Client: The site I want to bind is mostly greasy and aromatic, but lysines stand along its edge and stretches of backbone lie open between the side chains. A binder has to cover the nonpolar surface without leaving those polar groups unanswered. The target is a bacterial transferase hexapeptide domain (six repeats), and the binder is an 86-residue minibinder.
Target sequence: MISPPLNGACVGSVKIGRNVFINCNLLAMARGGITIEDNAMIAANVQLISNNHDPYDLCTLTCKPVLIREYAWVGAGATILPGVCIGRHAIVGAGSVVTKDVPDYAVAVGNPAKVIKMFDKEKFQED
Starting binder: MVTFRELDEETGSFEIDLELGDSRLRLTYRDGVVDVSSSPDLERRARMLEETMEAVLEAGISPSEAAAFAYDMVETMYQMLLRRLN

Co-folded model of the target and the binder:
């Protein structure tokens, strides 16, 4: 059994695009990497989690990147789990726990989050 | 400033107002209907907010939980506007 090295083998980066809004109290667990693309909006008390302990081996740290695509809106108090991609123009409702990718133009809410709407991207984008 | 008003506790009706300079937005939920009006600079965001809140309520999320979603979205818009002024 091999656990991740403590010397930074899972040392990821936080990459933040242009015109990103980030409200207060963001928790970024970034050892697996966190990317927030241009024009994304992150409300208060959001948790972006790119690393976790393996439930079958608590000495092992799993690292999977979190990607917040451009124009995504992550609501206050939402938790984004390792390996999750929040799609372009997607909305994560406040307080949600997101365990799976949210498609582009989707609204996802709840714990665990479920997609409840897909915007019509053509009507949405004519603005 | 963002303000929240409960219009009818039993039905869960509420209203949220955003005012900052010439920027204005009002979201009203009453009798199962979401209505969002705004100043022209917020029109795109108001339309997105309205469609989002309609979907939230259609999915069976309670009015009180929906109000929290709406307030968060309007407060985020307010904070983004404030940062442009500063």
């Amino acid at each position: 059994m091999i656990s991740p090295p403590l010397n930074g083998a899972c040392v990821g980066s936080v990459k933040i695009g242009r015109n990103v809004f980030i409200n207060c109290n963001l928790l970024a667990m970034a050892r697996g990497g966190i990317t927030i693309e241009d024009n994304a909006m992150i409300a208060a008390n959001v948790q972006l989690i790119s690393n976790n302990h393996d439930p079958y081996d608590l000495c092992t740290l799993t690292c999977k990147p979190v990607l917040i695509r451009e124009y995504a809106w992550v609501g206050a108090g939402a938790t984004i789990l390792p390996g999750v991609c929040i799609g372009r123009h997607a909305i994560v409702g406040a307080g949600s726990v997101v365990t799976k990718d949210v498609p582009d133009y989707a609204v996802a809410v709840g714990n665990p989050a479920k997609v409840i709407k897909m915007f019509d991207k053509e009507k949405f984008q004519e603005d | 400033m963002v303000t929240f008003r409960e219009l009818d506790e039993e039905t869960g009706s509420f209203e949220i107002d955003l005012e900052l300079g010439d920027s204005r937005l009002r979201l009203t939920y009453r009798d199962g209907v979401v209505d969002v009006s705004s100043s022209p600079d917020l029109e795109r965001r108001a339309r997105m907010l309205e469609e989002t809140m309609e979907a939230v309520l259609e999915a069976g999320i309670s009015p009180s939980e929906a109000a929290a979603f709406a307030y968060d979205m309007v407060e985020t818009m307010y904070q983004m506007l404030l940062r442009r002024l500063n």

Consultant: Two binder helices cover the site. In the first, Met48 lies on the target's Trp73 and Phe124, and Val56 and Ala59 on its Ile116. In the second, Met73, Thr76 and Met77 meet Trp73, while Asp72 hydrogen-bonds to the backbone of Ala76. Nobody has measured binding here: the structures and the effects I describe all come from a prediction model.

Client: The first variant puts valine in place of Ala55, phenylalanine in place of Ala59 and tyrosine in place of Met80. Those residues touch the target's Lys117, Ile116, and Phe21 with Met41, respectively. Classify the predicted effect on interface affinity: enhancing, neutral or detrimental?

Consultant: Detrimental, so the starting design remains the current lead. The model settles on no reliable placement, so the new contacts can't be described. All three side chains grow, and crowding is a possible cause, but no single edit can be blamed.

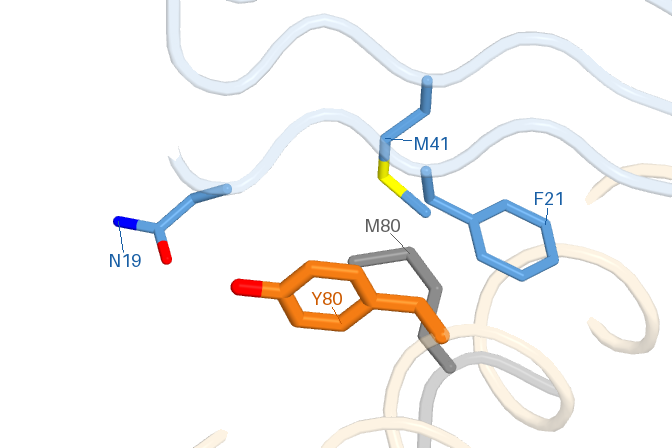
Tyrosine in place of the binder's Met80, with the old side chain gray, the new one orange and the target's Asn19, Phe21 and Met41 blue. The close-ups each come from a single predicted structure, whose polar contacts are dashed; the description keeps to bonds found in a majority of the models.

Client: Next, histidine replaces Arg47, valine replaces Phe69 and asparagine replaces Asp72. Arg47 has no steady contact, Phe69 packs against the target's Gly93 and Val109, and Asp72 touches Gly75, Ala76 and Ala94 besides its hydrogen bond. Do these edits tend to improve or spoil predicted binding?

Consultant: They tend to spoil it, by a large margin, and the current lead is unchanged. Again the predicted pose is too uncertain to read contacts from. Asparagine lacks aspartate's negative charge, which may matter, but the edits came together.

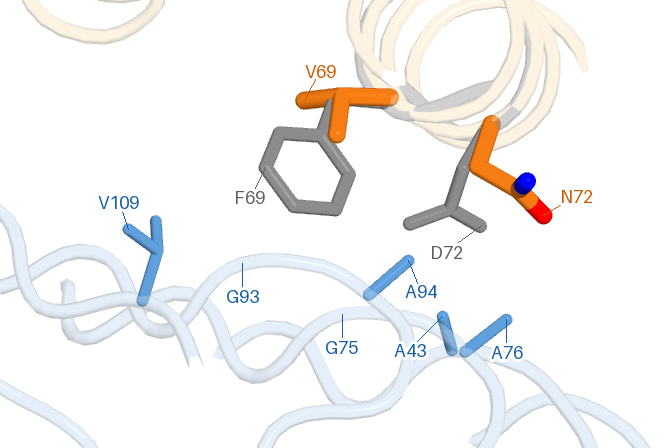
Asparagine in place of Asp72 and valine in place of Phe69, laid onto the earlier design's pose, near the target's Ala43, Gly75, Ala76, Gly93, Ala94 and Val109.

Client: Now a single edit: lysine in place of Met48, which lies against Trp73 and Phe124. Pick the word for this variant's predicted binding: stronger or weaker?

Consultant: Neither; about equal, and the edit is not carried forward. Lys48 hydrogen-bonds to the backbone of the target's His89 and packs against Ile91, Phe119 and Phe124. Glu51 gains Phe119, while Phe69 loses Gly93. The new polar contact may offset the loss of a greasy side chain.

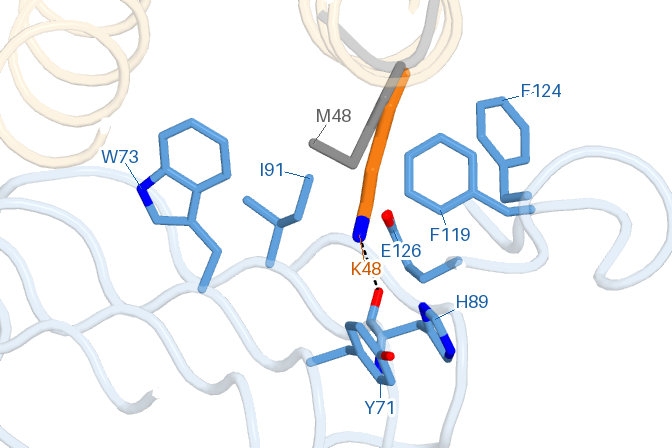
Lysine in place of Met48, with the target's Tyr71, Trp73, His89, Ile91, Phe119, Phe124 and Glu126.

Client: Histidine in place of Arg47, this time alone. The arginine still has no steady contact. Is predicted binding impaired?

Consultant: No, it's preserved, though not improved, so the current lead stands. His47 finds no steady contact either. Nearby, Met48 reaches Phe119 and Glu51 forms a salt bridge with Lys117, yet those gains bring no clear benefit. By inference, histidine alone doesn't account for the large loss in the earlier trio.

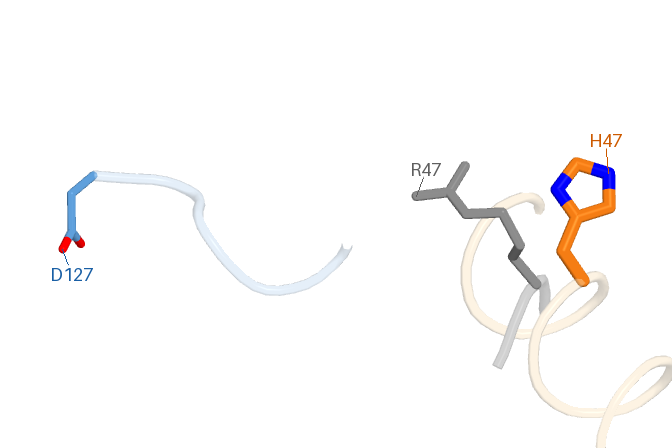
Histidine in place of Arg47, with the target's Asp127.

Client: The next variant has methionine for Arg47, asparagine for Asp72, phenylalanine for Met80 and tyrosine for Arg83. Asp72 and Met80 have the contacts already described; Arg83 packs against Phe21 and hydrogen-bonds to the backbone of Ile22. In the model, do the edits tighten or loosen the complex?

Consultant: They loosen it, and the current lead stays. No dependable pose emerges, so the contacts can't explain the result. Asparagine at 72 has now appeared in two weakened variants, which invites suspicion of the lost charge but isn't proof.

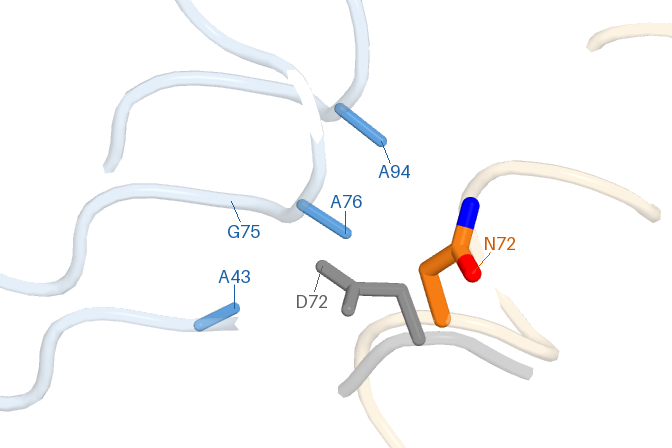
Asparagine in place of Asp72, with the target's Ala43, Gly75, Ala76 and Ala94.

Client: Lysine in place of Arg45, which only grazes Met41 and Trp73. Is the predicted effect on affinity enhancing, neutral or detrimental?

Consultant: Neutral; the current lead keeps its arginine. Lys45 makes only a slight contact with Met41. One long, positively charged side chain has replaced another, so a small effect is unsurprising.

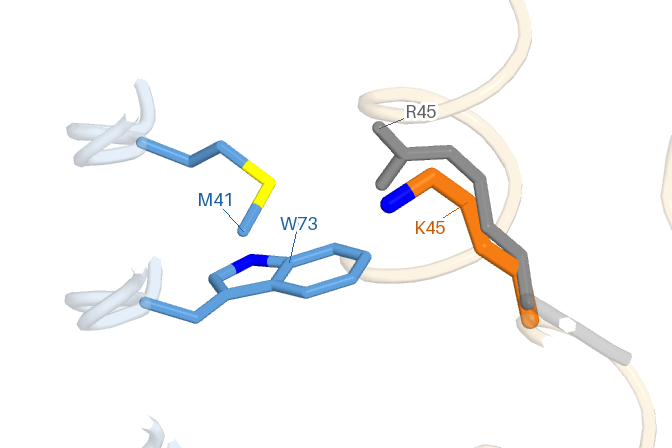
Lysine in place of Arg45, with the target's Met41 and Trp73.

Client: Same position, but phenylalanine in place of Arg45, starting from the same light contacts. Does this substitution tend to improve or spoil predicted binding?

Consultant: It tends to improve it, and Phe45 enters the current lead. The ring packs firmly against Trp73, and Glu51 now touches Lys123. An aromatic side chain probably suits this aromatic surface better than a charged one.

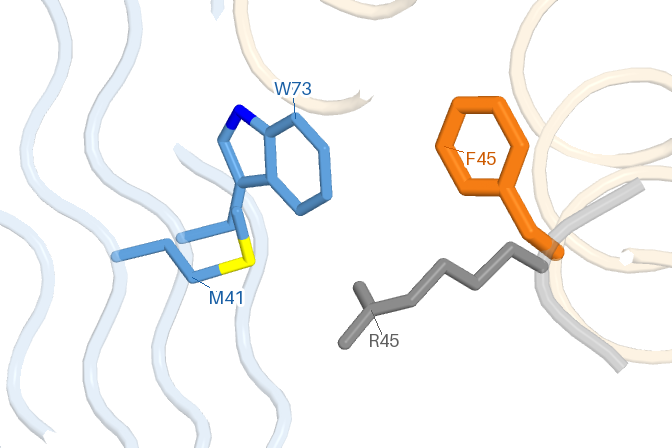
Phenylalanine in place of Arg45, with the target's Met41 and Trp73.

Client: On that lead, lysine replaces Met48, isoleucine replaces Phe69 and isoleucine replaces Met77. Met48 now packs against Trp73 and Ile91, Phe69 against Ile91, Gly93 and Val109, and Met77 against Trp73. Is the variant's predicted binding stronger or weaker?

Consultant: Stronger, and all three edits are carried forward. Lys48 hydrogen-bonds to the backbone of Tyr71 and packs against Trp73, Ile91 and Phe124. Ile77 keeps Trp73, but Ile69 only brushes Ala94 and Val109. Phe45 adds Met41 and Glu58 pairs with Lys117, while Thr52 loses Val107 and Val56 loses Ile116. Lysine's added polar contact may help, though the gain can't be assigned to one edit.

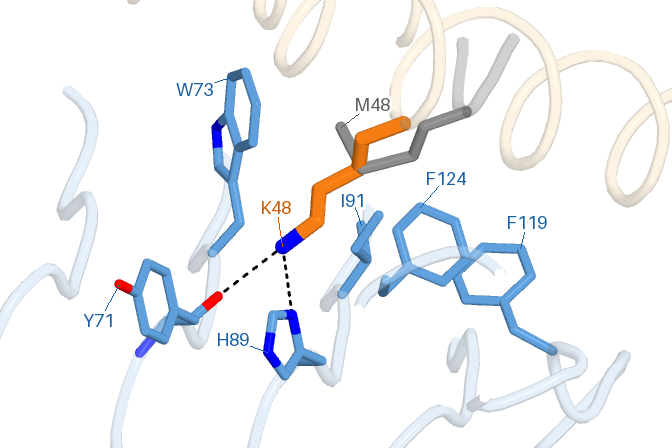
Lysine in place of Met48, with the target's Tyr71, Trp73, His89, Ile91, Phe119 and Phe124.

Client: Valine in place of Asp17, which sits on a strand with no steady target contact. Does this edit impair predicted binding?

Consultant: No, it's preserved, at about the same level, and the current lead retains Asp17. Val17 doesn't touch the target either. Arg44 gains contact with Asp127, without a clear benefit. The edit's distance from the interface probably explains its small effect.

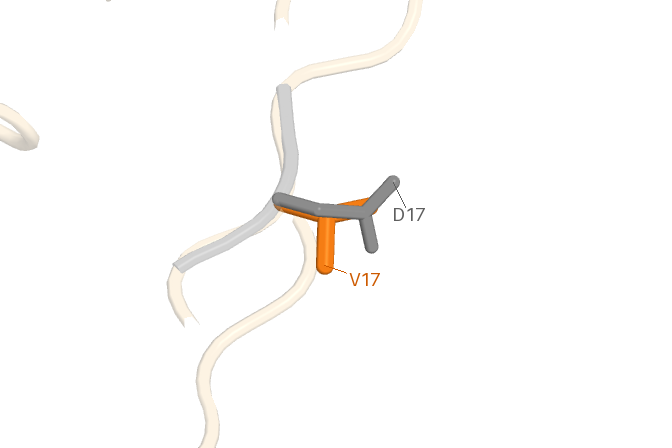
Valine in place of Asp17, with no target residue close enough to be drawn.

Client: Alanine in place of Arg83, which packs against Phe21 and hydrogen-bonds to the backbone of Ile22. Does this tighten or loosen the modelled complex?

Consultant: Neither; it is essentially unchanged, and Arg83 stays in the current lead. Ala83 still packs against Phe21 but gives up the hydrogen bond. That bond therefore seems to contribute little in the model.

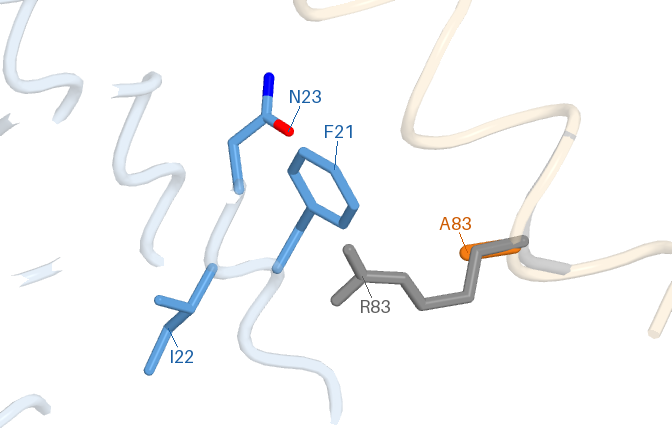
Alanine in place of Arg83, with the target's Phe21, Ile22 and Asn23.

Client: Isoleucine replaces Ala55, tryptophan replaces Thr76 and valine replaces Gln79. Ala55 touches Lys117, Thr76 touches Phe21, Ala43 and Trp73, and Gln79 touches Phe21 and Asn23. Classify the predicted effect on affinity: enhancing, neutral or detrimental?

Consultant: Detrimental, and strongly so; the current lead holds. The model gives no trustworthy arrangement for the new side chains. Tryptophan is far larger than threonine and may crowd this spot, but its share of the loss isn't isolated.

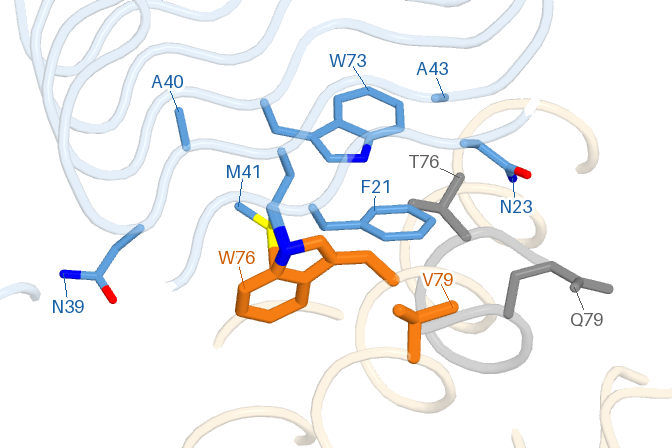
Tryptophan in place of Thr76 and valine in place of Gln79, with the target's Phe21, Asn23, Asn39, Ala40, Met41, Ala43 and Trp73.

Client: Tyrosine in place of Glu51. The glutamate packs against Phe119 and Phe124 and has a salt bridge with Lys123. Would this tend to improve or spoil predicted binding?

Consultant: It tends to improve it, and Tyr51 joins the current lead. It packs against Phe119, Phe124 and Lys123 and hydrogen-bonds with Lys123; Ala55 also gains Ile116. An aromatic ring probably suits the two phenylalanines, while the hydrogen bond still answers the lysine.

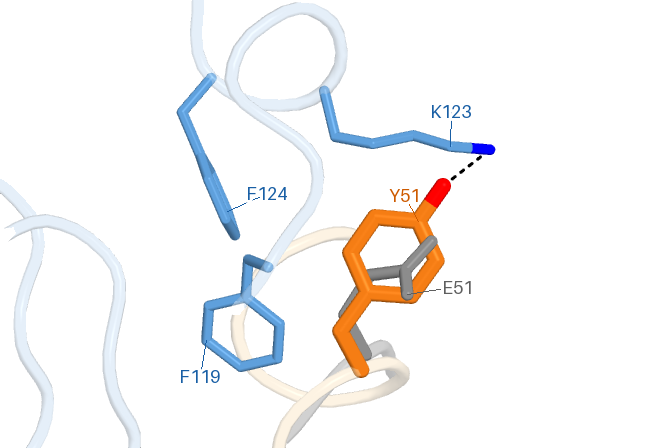
Tyrosine in place of Glu51, with the target's Phe119, Lys123 and Phe124.

Client: Four edits now: methionine for Phe45, alanine for Thr52, phenylalanine for Met73 and glutamate for Thr76. Phe45 packs against Met41 and Trp73, Thr52 against Ile91, Met73 against Trp73, and Thr76 against Phe21, Ala43 and Trp73. Is predicted binding stronger or weaker?

Consultant: Weaker, by a wide margin, so none of them is kept. The pose is again too uncertain to interpret. Glutamate brings bulk and charge to a mostly nonpolar spot, a plausible problem that this combination can't isolate.

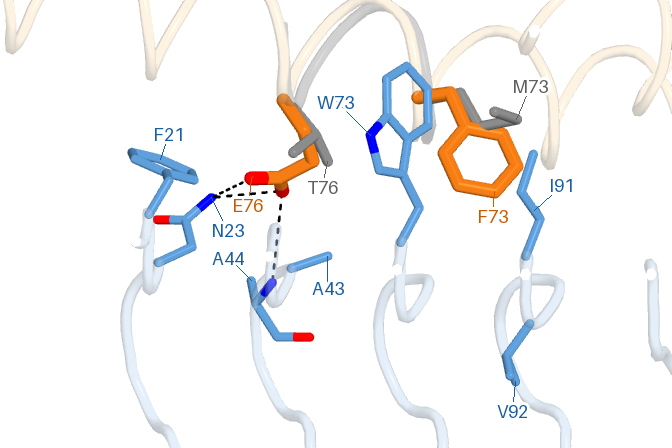
Glutamate in place of Thr76 and phenylalanine in place of Met73, with the target's Phe21, Asn23, Ala43, Ala44, Trp73, Ile91 and Val92.

Client: Proline in place of Glu58, which has a salt bridge with Lys117. Is predicted binding impaired?

Consultant: Yes, impaired, and the current lead keeps Glu58. Pro58 has no steady target contact. Ala55 exchanges Ile116 for Val107, and Val56 picks up Ile116. The lost charge pairing may be responsible, although proline also fits poorly within a helix, so the cause remains open.

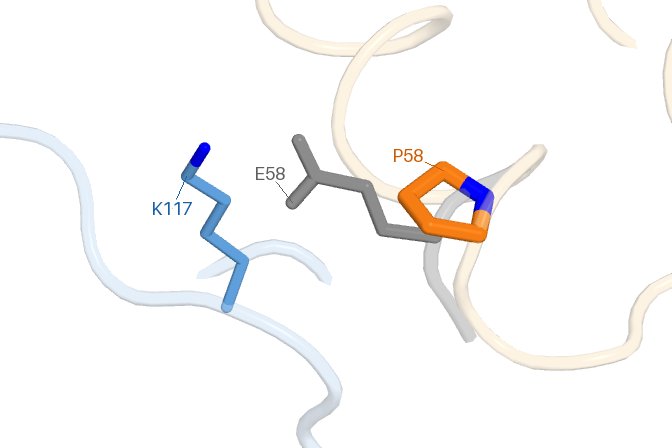
Proline in place of Glu58, with the target's Lys117.

Client: Serine in place of Met80, which packs against Phe21 and Met41. Does the model show a tighter or looser complex?

Consultant: Looser; Met80 stays in the current lead. Ser80 keeps Phe21 but loses Met41, and Lys48 loses Trp73. Serine is probably too short and polar to replace methionine's cover.

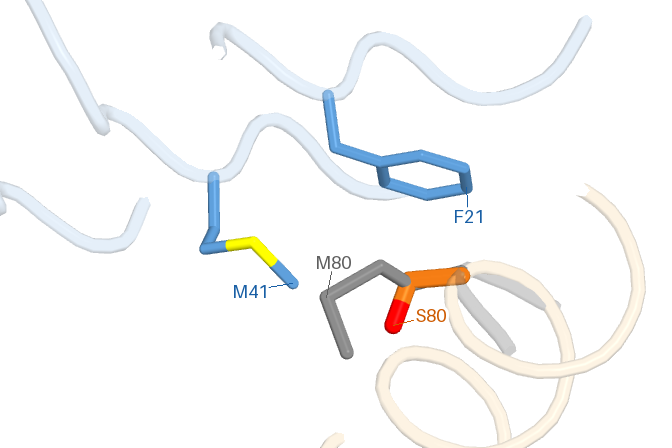
Serine in place of Met80, with the target's Phe21 and Met41.

Client: Lysine replaces Tyr51, valine replaces Thr52 and phenylalanine replaces Val56. Tyr51 has the contacts it gained earlier, Thr52 packs against Ile91, and Val56 just grazes Ile116. Is the predicted effect enhancing, neutral or detrimental?

Consultant: Detrimental, to a large degree, and the current lead is unchanged. Lys51 retains Phe119 and Phe124 but loses Lys123. Val52 keeps Ile91, and Phe56 packs against Val109 and Ile116. Ile69 gains Gly93, Ala55 loses Ile116, and Lys48 loses its hydrogen bonds to the Tyr71 backbone and to His89. Putting a positive charge near Lys123 may hurt, but the edits can't be separated.

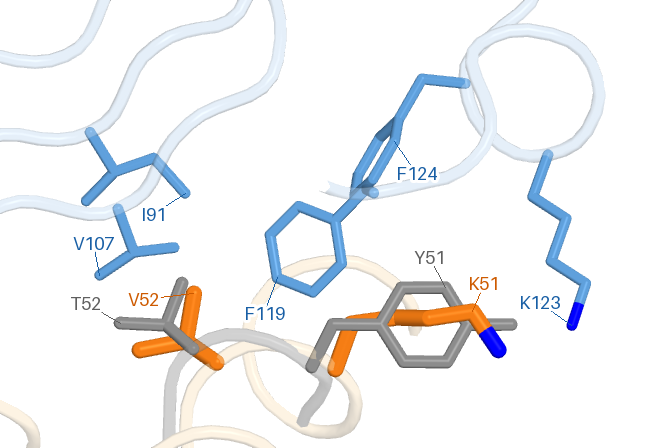
Lysine in place of Tyr51 and valine in place of Thr52, with the target's Ile91, Val107, Phe119, Lys123 and Phe124.

Client: Proline replaces Glu6, alanine replaces Val36, arginine replaces Ala46 and arginine replaces Met80. The first three positions have no steady target contact; Met80 packs against Phe21 and Met41. Do the edits tend to improve or spoil predicted binding?

Consultant: They tend to improve it, and all four enter the current lead. The first three positions still touch nothing steadily, and Arg80 packs against the same two residues as Met80. Arginine is long enough to preserve that cover, but the contacts don't explain the gain or show which edit supplies it.

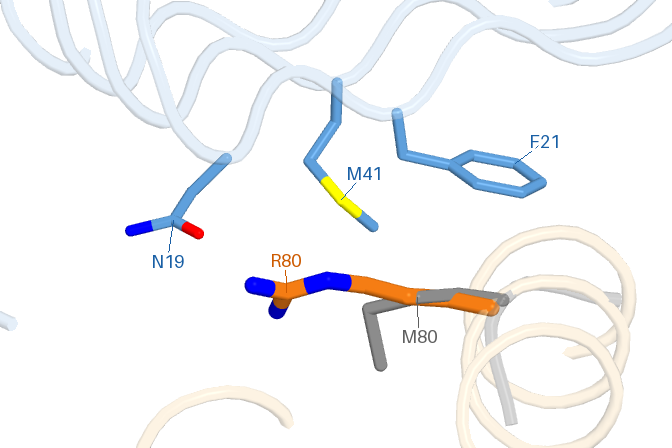
Arginine in place of Met80, with the target's Asn19, Phe21 and Met41.

Client: Valine replaces Arg47, arginine replaces Lys48, lysine replaces Tyr51 and leucine replaces Glu58. Arg47 now packs against Lys123 and hydrogen-bonds to its backbone. Lys48 hydrogen-bonds to the Tyr71 backbone and to His89, and packs against Trp73, His89, Ile91 and Phe124. Tyr51 packs against Phe119, and Glu58 pairs with Lys117. Is predicted binding stronger or weaker?

Consultant: Weaker, again by a large margin, so the current lead stands. Val47 and Leu58 have no steady contact. Arg48 hydrogen-bonds to the backbones of Tyr71 and His89 and packs against Trp73 and Ile91; Lys51 keeps Phe119. Val56 gains Ile116 as Ala55 loses it. Losing the polar contacts at 47 and 58 may contribute, but no edit is isolated.

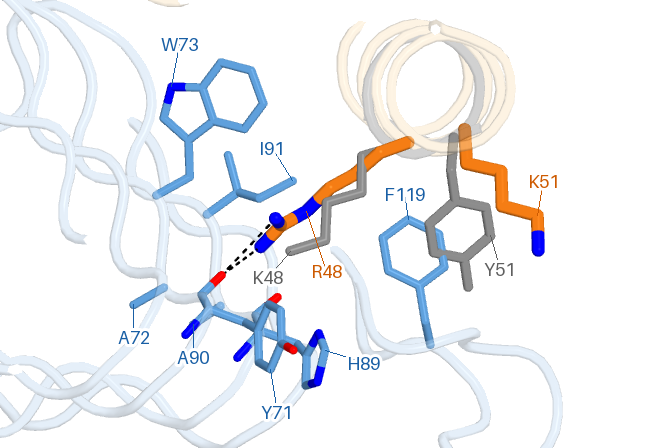
Arginine in place of Lys48 and lysine in place of Tyr51, with the target's Tyr71, Ala72, Trp73, His89, Ala90, Ile91 and Phe119.

Client: That was the last variant. Which design comes out ahead?

Consultant: The one that took in proline 6, alanine 36, arginine 46 and arginine 80. It is predicted to bind far better than the starting design, with a confident modelled interface.
Final binder: MVTFRPLDEETGSFEIDLELGDSRLRLTYRDGVVDASSSPDLERFRRKLEYTMEAVLEAGISPSEAAAIAYDMVETIYQRLLRRLN

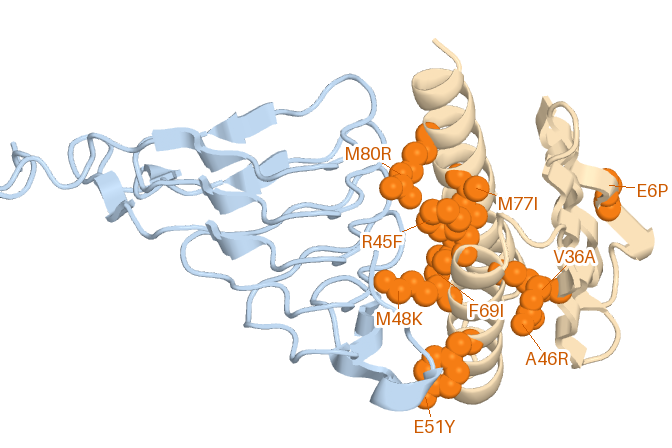
The whole final complex, with the target pale blue, the binder pale orange and the side chains that differ from the start as orange spheres.

Client: So what does this target want from a binder?

Consultant: The predictions favor aromatic side chains at two places on the first helix: phenylalanine at 45, against Trp73 and Met41, and tyrosine at 51, against Phe119. Each improved the prediction as a single edit. Lysine at 51 appears only in much weaker combinations, so it is best avoided there, with some doubt.

Position 58 favors glutamate, facing Lys117; proline is predicted to hurt. Position 80 favors a long side chain over Phe21 and Met41. Methionine and arginine both serve, while serine falls short. Lysine at 48 offers both packing and hydrogen bonds, but alone it was neutral, so its benefit may depend on its neighbors.

On the second helix, keeping Asp72 and the small Thr76 is the cautious choice, since every variant changing either was weaker, always alongside other edits. Isoleucine at 77 keeps contact with Trp73, though its own effect is unknown. Position 83 tolerates alanine, and position 17, away from the interface, tolerates valine. Overall, the predictions favor aromatic cover for the greasy surface, a negative charge facing Lys117, and restraint about adding bulk where the fit is already close.